# Antibody variants against a CopG-like ribbon-helix-helix protein

A glutamate on a short helix marks this site on the target, a CopG-like ribbon-helix-helix domain-containing protein. The starting antibody Fv meets it with an aromatic ring, a histidine and a stretch of loop backbone. All structures and binding effects here come from computed models of the complex, with nothing measured.

Target sequence: MKRLAGYLPDPVFEYLEKWAEEENRSLSSLVGFVLERAVRERQKERGETMPSKSEPLPDYKNLAQVVMHHLSKLVDSGKFPNGRLKELMSGAAPTEVEVLRIALICGLTEEYVSSLPLNGGSNAKSTSRTK

Starting Fv: VH: QVQLVQSGAEVKKPGASVKVSCKASGYTFTNYFMHWVRQAPGQGLEWMGRIFVQQGVTKYAPRLQDRVTMTRDTSTSTVYMELSSLRSEDTAVYYCARGLSLYNIYWGQGTTVTVSS VL: DVVMTQSPLSLPVTLGQPASISCKSSQSLVDSDGDTILNWFQQRPGQSPRRLIYWISKLDSGVPDRFSGSGSGTDFTLKISRVEAEDVGVYYCMQAESDLPTFGQGTRLEIK

Predicted structure:
């Protein structure tokens, strides 16, 4: 996460303070929520993908590279059970929720993360149902 | 424009199988999960399973996992749901849906499957 | 499986009045930074379902601001501040925090 700082007109700032209190949350938490929603709505309106302003994204060859490159962020998020990130680095298929979480934490889109091959290790076992 | 177009209505006898198709257009087919959800007459929605289209990896609802198979054909941008050993209780409208994710959920028009003797 | 229980199952409402629909999960859905996957869907008569609200409280694109969602843990609520004729239909909550999405049984909203 990166810190943002700036000045707002007093009426806007005071409204945000009241809004944050009504929802029983901090002002910074509310501002982050509002700004993220505004960015998402603008991207959707323009047909754009979610990550747009940072350095050019690495050209990842597979999901395992994403997980390895962002491992400290993914571990620190607390969103993945012990050992799950190792499974993903070994080529396990992600769940849809995991795709979402990897995308948000790593600054990628769900579509991009889903597009990546699973070949983190060439002989990873499939979780496909068998009959 | 994203479209999910499903195959037509089916009438089946108990014990038969049905295979419903869902043809996708307007997006990169392999970049998304596809879900199947059904709705019996006058009843609510029941999640049946999903397929990770790129790899063909599936997960099914435990109540259906011995009877349902989901596949895809990337050359025709089509997902299939096959339900075997049909019972009258399987009479429903069957929907495909792209993703249950944050932004871009799209539903097919539904396919009515009627199971009657 | 996480069982989602809605109440009421039938909700007749006078036009312009508020409506409130409850959804309770059989297990706590951990609310972590508002990314708990608890969604609300609307199904108008004869149509496919449409998402209204995602992550408990976030409005989907094109959804009027008279809709709102709230809740945490096991208790979640969809509210309509002023019911309009176009709101007739069945409303479903859905959880996807587990890799096994489950729907509530639905609440039929009708105009008195």
């Amino acid at each position: 996460m990166k810190r943002l700082a700036g000045y707002l007109p007093d009426p806007v700032f005071e409204y945000l303070e009241k809004w944050a209190e009504e929802e029983n949350r901090s002002l910074s938490s509310l501002v982050g929520f509002v700004l993220e929603r505004a960015v998402r709505e603008r991207q959707k309106e323009r047909g754009e993908t979610m990550p747009s302003k940072s350095e050019p994204l690495p050209d990842y060859k597979n999901l395992a590279q994403v997980v390895m490159h962002h491992l400290s962020k993914l571990v620190d998020s607390g969103k993945f059970p012990n050992g799950r990130l190792k499974e993903l680095m070994s080529g396990a298929a992600p769940t849809e929720v995991e795709v979402l979480r990897i995308a948000l934490i790593c600054g990628l889109t769900e579509e991009y993360v889903s597009s990546l091959p699973l070949n983190g290790g060439s002989n990873a076992k499939s979780t496909s149902r068998t009959k | 424009q994203v479209q999910l177009v499903q195959s037509g209505a089916e009438v089946k006898k108990p014990g038969a199988s049905v295979k419903v198709s869902c043809k996708a257009s307007g997006y990169t087919f392999t970049n998304y999960f596809m879900h199947w959800v059904r709705q019996a007459p006058g009843q609510g929605l029941e999640w049946m399973g999903r397929i990770f289209v790129q790899q063909g990896v599936t997960k099914y609802a435990p109540r259906l996992q011995d009877r349902v198979t989901m596949t895809r054909d990337t050359s025709t941008s089509t997902v299939y749901m096959e339900l075997s050993s049909l019972r009258s209780e399987d009479t429903a409208v069957y929907y495909c849906a792209r993703g249950l994710s944050l932004y871009n959920i799209y539903w097919g028009q539904g396919t009515t499957v009627t199971v009657s003797s | 499986d996480v069982v989602m229980t809605q109440s009421p199952l039938s909700l007749p409402v006078t036009l312009g009045q508020p409506a409130s629909i409850s959804c309770k999960s059989s297990q706590s859905l951990v609310d972590s930074d508002g990314d708990t996957i608890l969604n609300w869907f609307q199904q108008r008569p004869g149509q496919s379902p449409r998402r209204l609200i995602y992550w408990i409280s976030k409005l989907d694109s094109g959804v009027p601001d008279r809709f709102s969602g709230s809740g945490s843990g096991t208790d979640f609520t969809l509210k309509i501040s002023r019911v309009e004729a176009e709101d007739v239909g069945v409303y479903y909550c859905m959880q996807a925090e587990s890799d096994l999405p489950t729907f509530g049984q639905g609440t039929r909203l009708e105009i008195k």

Numbering is sequential along each chain and follows no antibody scheme. Binder residues carry HC (heavy chain) or LC (light chain), and all others are the target's. Each candidate is compared with the reference, the best design so far.

## 1. LC S61R

LC S61R may leave the binder about as potent as the reference. The CDR-L2 serine has no stable partner, and arginine only grazes target E21. The binder repositions and LC D33 gains a salt bridge to K79, without evident benefit, so serine stays.

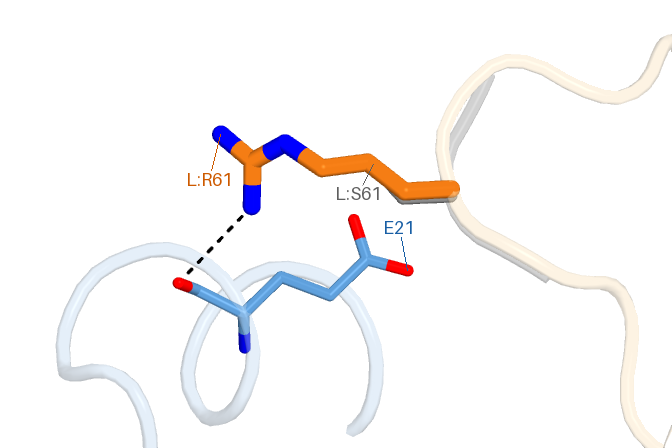
LC S61R near target E21, with the old binder overlaid on the new pose, the old side chain gray, the new one orange and the target blue. Throughout, dashed lines are the polar contacts of just the one model drawn; the description keeps to bonds found in a majority of the models.

## 2. HC F33K

The predicted effect of HC F33K on affinity is strongly detrimental. The CDR-H1 phenylalanine lies against target T95, V99 and the central glutamate, E96. With lysine, the complex cannot be modelled reliably. A charge complementary to E96 apparently cannot stand in for the ring's broad nonpolar face.

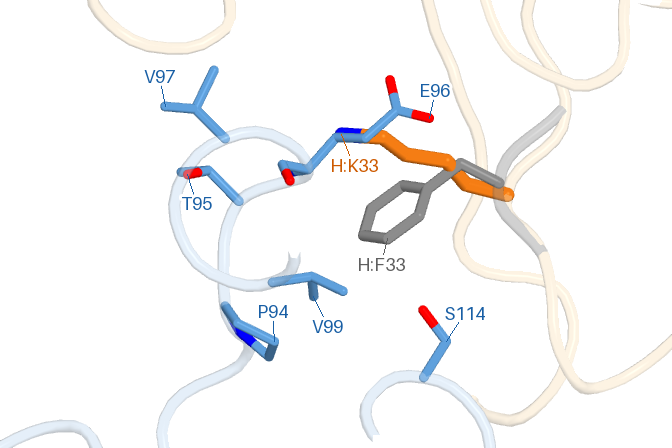
HC F33K, placed on the earlier pose, beside target T95, E96 and V99.

## 3. HC F33H

The expected outcome of HC F33H for target engagement is a loss. No dependable pose shows what becomes of the contacts with T95, E96 and V99. Histidine keeps a flat ring, but being smaller and more polar, it probably covers this patch less well.

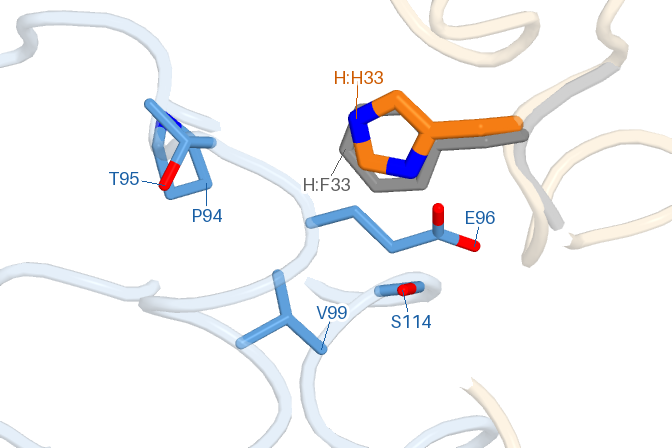
HC F33H, placed on the earlier pose, near target T95, E96 and V99.

## 4. HC G99R

I'd call HC G99R neutral for predicted binding. The CDR-H3 glycine just brushes target E96, whereas arginine forms a salt bridge with E110. In the altered pose, the HC S101 backbone hydrogen-bonds to E96, and LC D31 meets K79 and pairs with R101. These additions do not explain the flat result, and glycine stays.

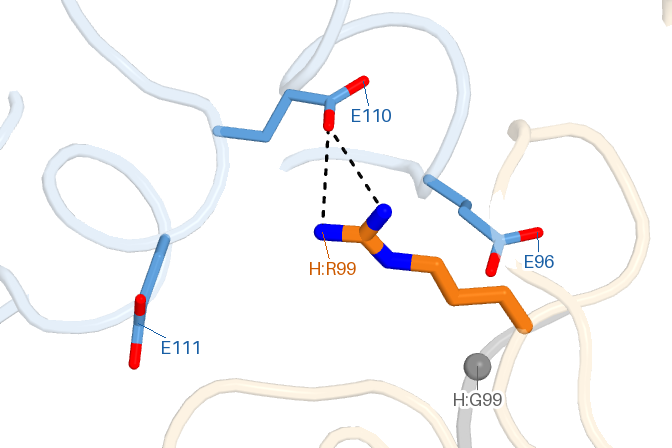
HC G99R with target E96, E110 and E111.

## 5. HC F33M

With HC F33M, modelled binding is down against the reference. Phenylalanine's fit over T95, E96 and V99 again gives way to an uncertain pose. Methionine is nonpolar but flexible, which suggests that the patch needs a rigid, flat shape as well as hydrophobicity.

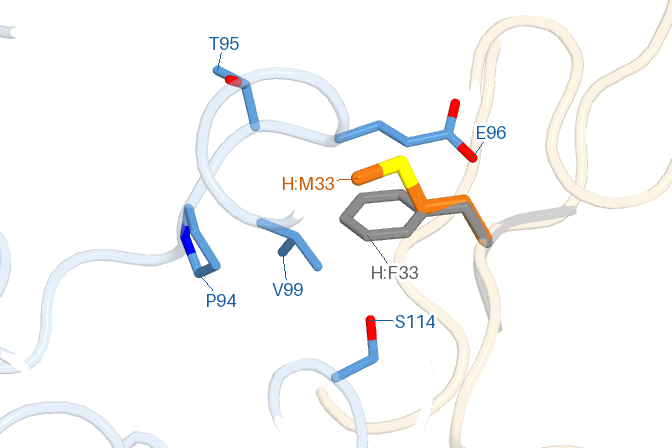
HC F33M, placed on the earlier pose, alongside target T95, E96 and V99.

## 6. HC G99N

HC G99N is predicted to leave potency about equal to the reference's. Asparagine rests against E96, which glycine hardly reaches, and the binder resettles with the HC S101 backbone bonded to that glutamate. Filling this space seems insufficient in itself, and the starting design remains the reference.

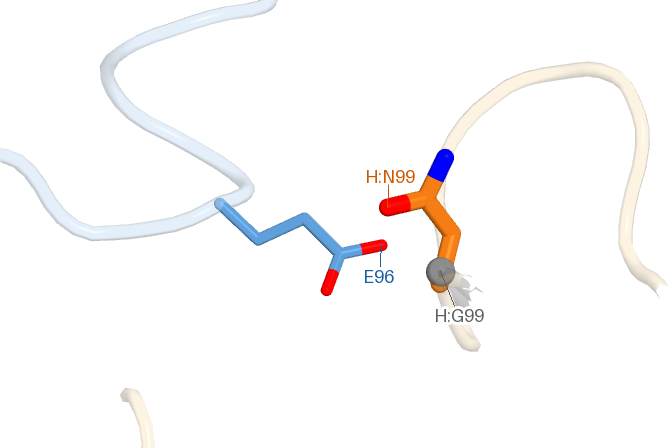
HC G99N and target E96, with the old binder overlaid on the new pose.

## 7. HC Y103K

The computed effect of HC Y103K on affinity is strongly beneficial. The CDR-H3 tyrosine leans on target E110, while lysine hydrogen-bonds to it through its own backbone. The pose adjusts, adding a bond from the HC S101 backbone to E96 and a salt bridge from LC D33 to K79.

Each of those two additions also appears in a neutral candidate, so the likelier cause is local: a positive side chain suits the acidic surface around E110. This candidate becomes the reference.

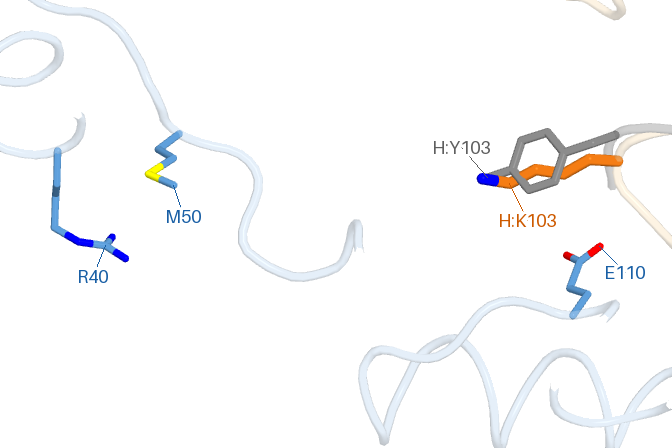
HC Y103K with target R40, M50 and E110.

## 8. HC F52S

For target engagement, HC F52S is a predicted loss. The CDR-H2 phenylalanine sits against target P94, and serine finds no lasting contact. HC Q54 also loses its hydrogen bonds to the S114 and L116 backbones, although it now touches S115 and HC Q55 takes up the L116 bond. Aromatic rings stack well on proline, and losing that support plausibly accounts for the decline.

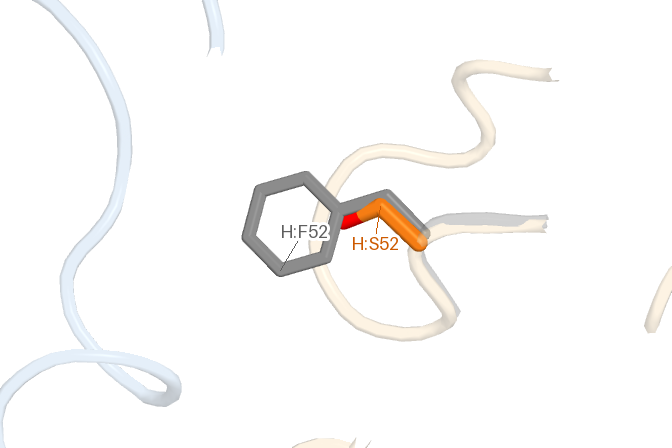
HC F52S, with the old binder overlaid on the new pose and no target residue close enough to draw.

## 9. HC F33Y

I'd expect HC F33Y to be a loser for binding. Tyrosine keeps T95 and E96, touches P94 and hydrogen-bonds to its backbone, but gives up V99. As the binder moves, HC Y32 trades E111 for S114 and HC N31 leaves S115. Accommodating the hydroxyl seems to draw CDR-H1 away from a better seat.

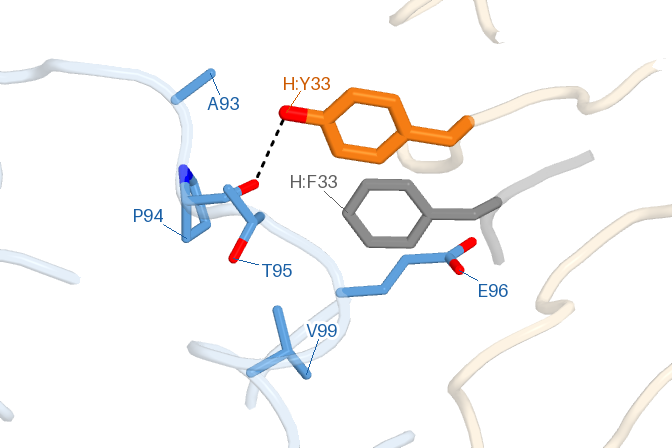
HC F33Y with target A93, P94, T95, E96 and V99.

## 10. HC H35Y

HC H35Y sends predicted binding down relative to the reference. At this CDR-H1 position, both histidine and tyrosine touch E96 and hydrogen-bond to it. The larger ring appears to keep that bond by displacing the binder: HC Q54 loses the S114 and L116 backbones, and HC K103 loses its backbone bond to E110.

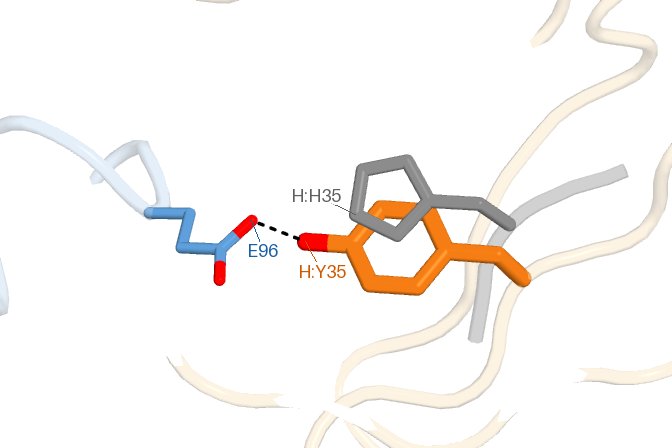
HC H35Y beside target E96.

## 11. HC L102F

HC L102F may render the binder more potent than the reference, according to the models. The CDR-H3 leucine contacts E96 and E110, and phenylalanine keeps both while reaching target V99 and L100. Covering more nonpolar surface is the probable benefit. Elsewhere, HC S101 lets go of E96, and HC N31 exchanges a bond to S114 for one to T127. The replacement joins HC Y103K in the reference.

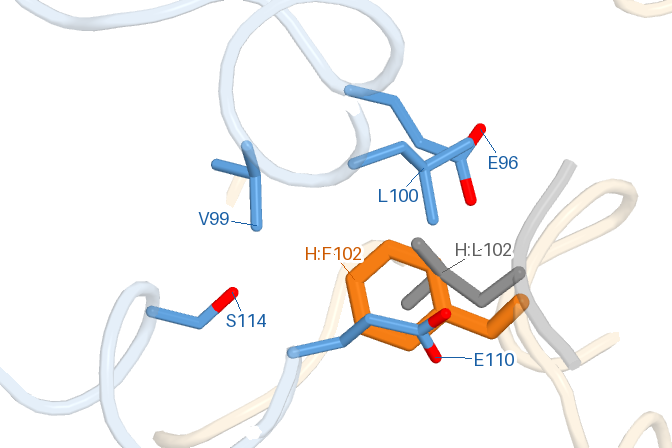
HC L102F near target E96, V99, L100 and E110, with the old binder overlaid on the new pose.

## 12. HC F33W

The expected effect of HC F33W on affinity is severely detrimental. Tryptophan retains T95, E96 and V99 and adds P94, but the binder is displaced, and HC N31 loses E111 and T127 while gaining S114. The double ring is probably too bulky to fit without disturbing its neighbours, so phenylalanine stays.

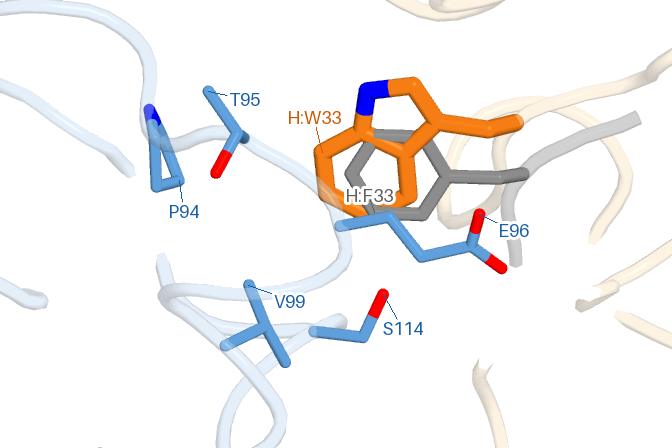
HC F33W with target P94, T95, E96, V99 and S114.

## 13. HC G99S

The modelled outcome of HC G99S for target engagement is an improvement. Serine turns glycine's marginal contact with E96 into a hydrogen bond. In the adjusted pose, HC N31 bonds to S114 in place of T127, HC Q55 bonds to the L116 backbone and HC L100 meets E110, while HC F102 leaves target V99 and L100.

A small hydroxyl may suit E96 better than arginine or asparagine does, though those were tried on an earlier reference. The serine is carried forward.

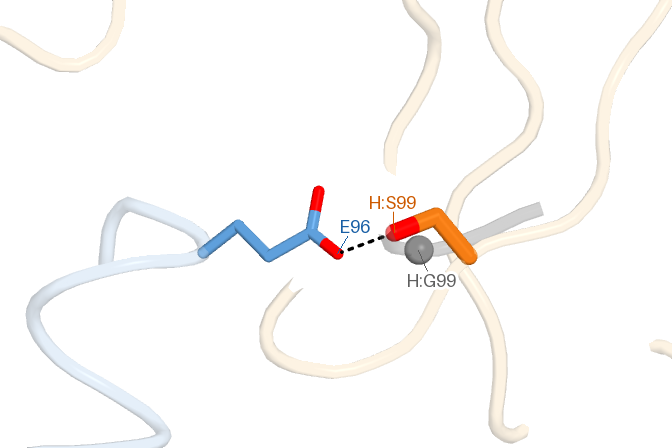
HC G99S beside target E96.

## 14. LC V30L

I'd call LC V30L neutral for computed binding. Neither valine nor leucine at this CDR-L1 position holds a contact with the target, so the extra carbon presumably has nothing to act on. Valine stays.

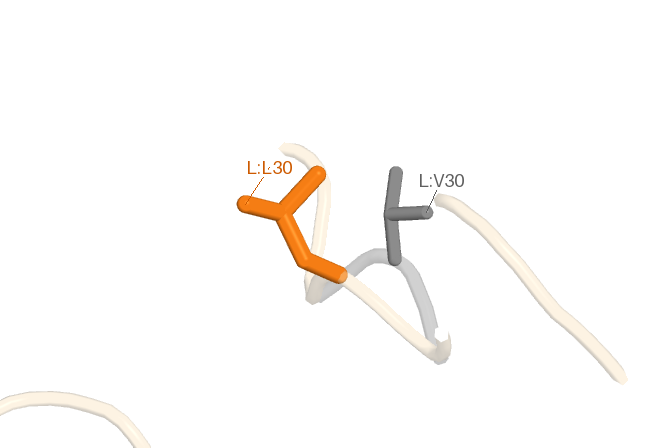
LC V30L, with the old binder overlaid on the new pose and no target residue near enough to show.

## 15. LC G34D

With LC G34D, predicted binding is flat against the reference. The CDR-L1 glycine has no regular partner, and aspartate only skims target L104, a poor match for a charge. The binder moves, parting LC D33 from K79 and LC I37 from target L100 at no apparent cost. The replacement is not kept.

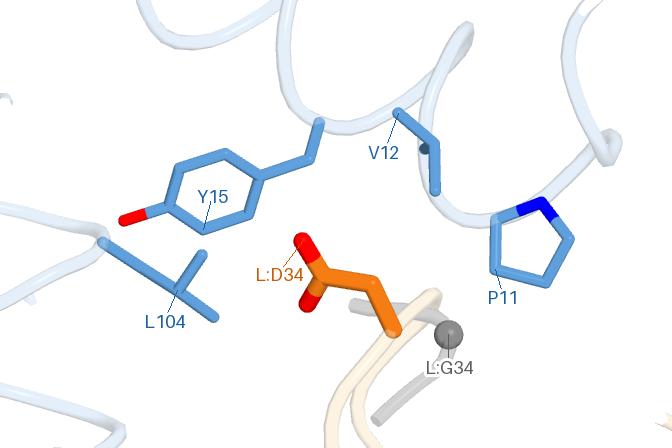
LC G34D near target P11, V12, Y15 and L104, with the old binder overlaid on the new pose.

## The best design

Candidate 13 ranks highest. It combines HC G99S, HC L102F and HC Y103K, all in CDR-H3, and is predicted to bind far better than the start, with a confidently modelled interface.

Final Fv: VH: QVQLVQSGAEVKKPGASVKVSCKASGYTFTNYFMHWVRQAPGQGLEWMGRIFVQQGVTKYAPRLQDRVTMTRDTSTSTVYMELSSLRSEDTAVYYCARSLSFKNIYWGQGTTVTVSS VL: DVVMTQSPLSLPVTLGQPASISCKSSQSLVDSDGDTILNWFQQRPGQSPRRLIYWISKLDSGVPDRFSGSGSGTDFTLKISRVEAEDVGVYYCMQAESDLPTFGQGTRLEIK

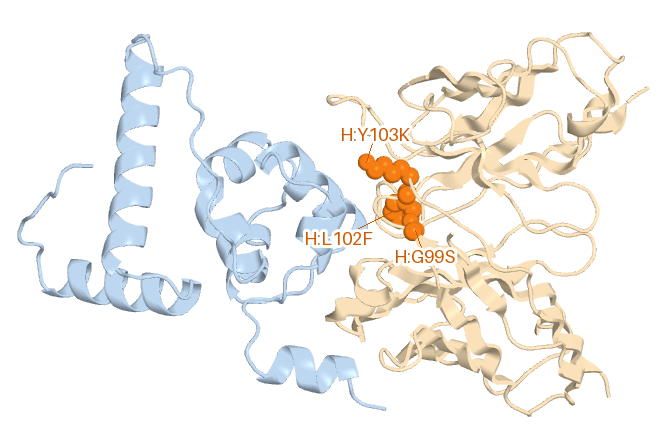
The final complex, with the target pale blue, the binder pale orange and the side chains of HC G99S, HC L102F and HC Y103K as orange spheres.

## What this target wants

The predictions favor surrounding target E96 with hydrogen-bond donors: histidine at HC 35, a small hydroxyl at HC 99, and the backbone of HC 100 to 102. They favor lysine at HC 103, which forms a salt bridge with E110 in the final model, while HC N31 and HC Y32 bond to E111.

Phenylalanine is the preferred side chain among those tried at HC 33, over T95, E96 and V99, and at HC 52, against P94. It also outranks leucine at HC 102, although its contacts there vary with the pose. The light chain supplies acidic partners, LC D33 for K79 and LC D35 and LC E97 for R101, but its peripheral replacements make little predicted difference.

The models argue against shrinking HC 52 to serine, enlarging HC 35 to tyrosine and, above all, making HC 33 charged, more polar, more flexible or bulkier. They favor side chains that fit the site as a whole, since an added local contact can come with losses along the neighbouring loops.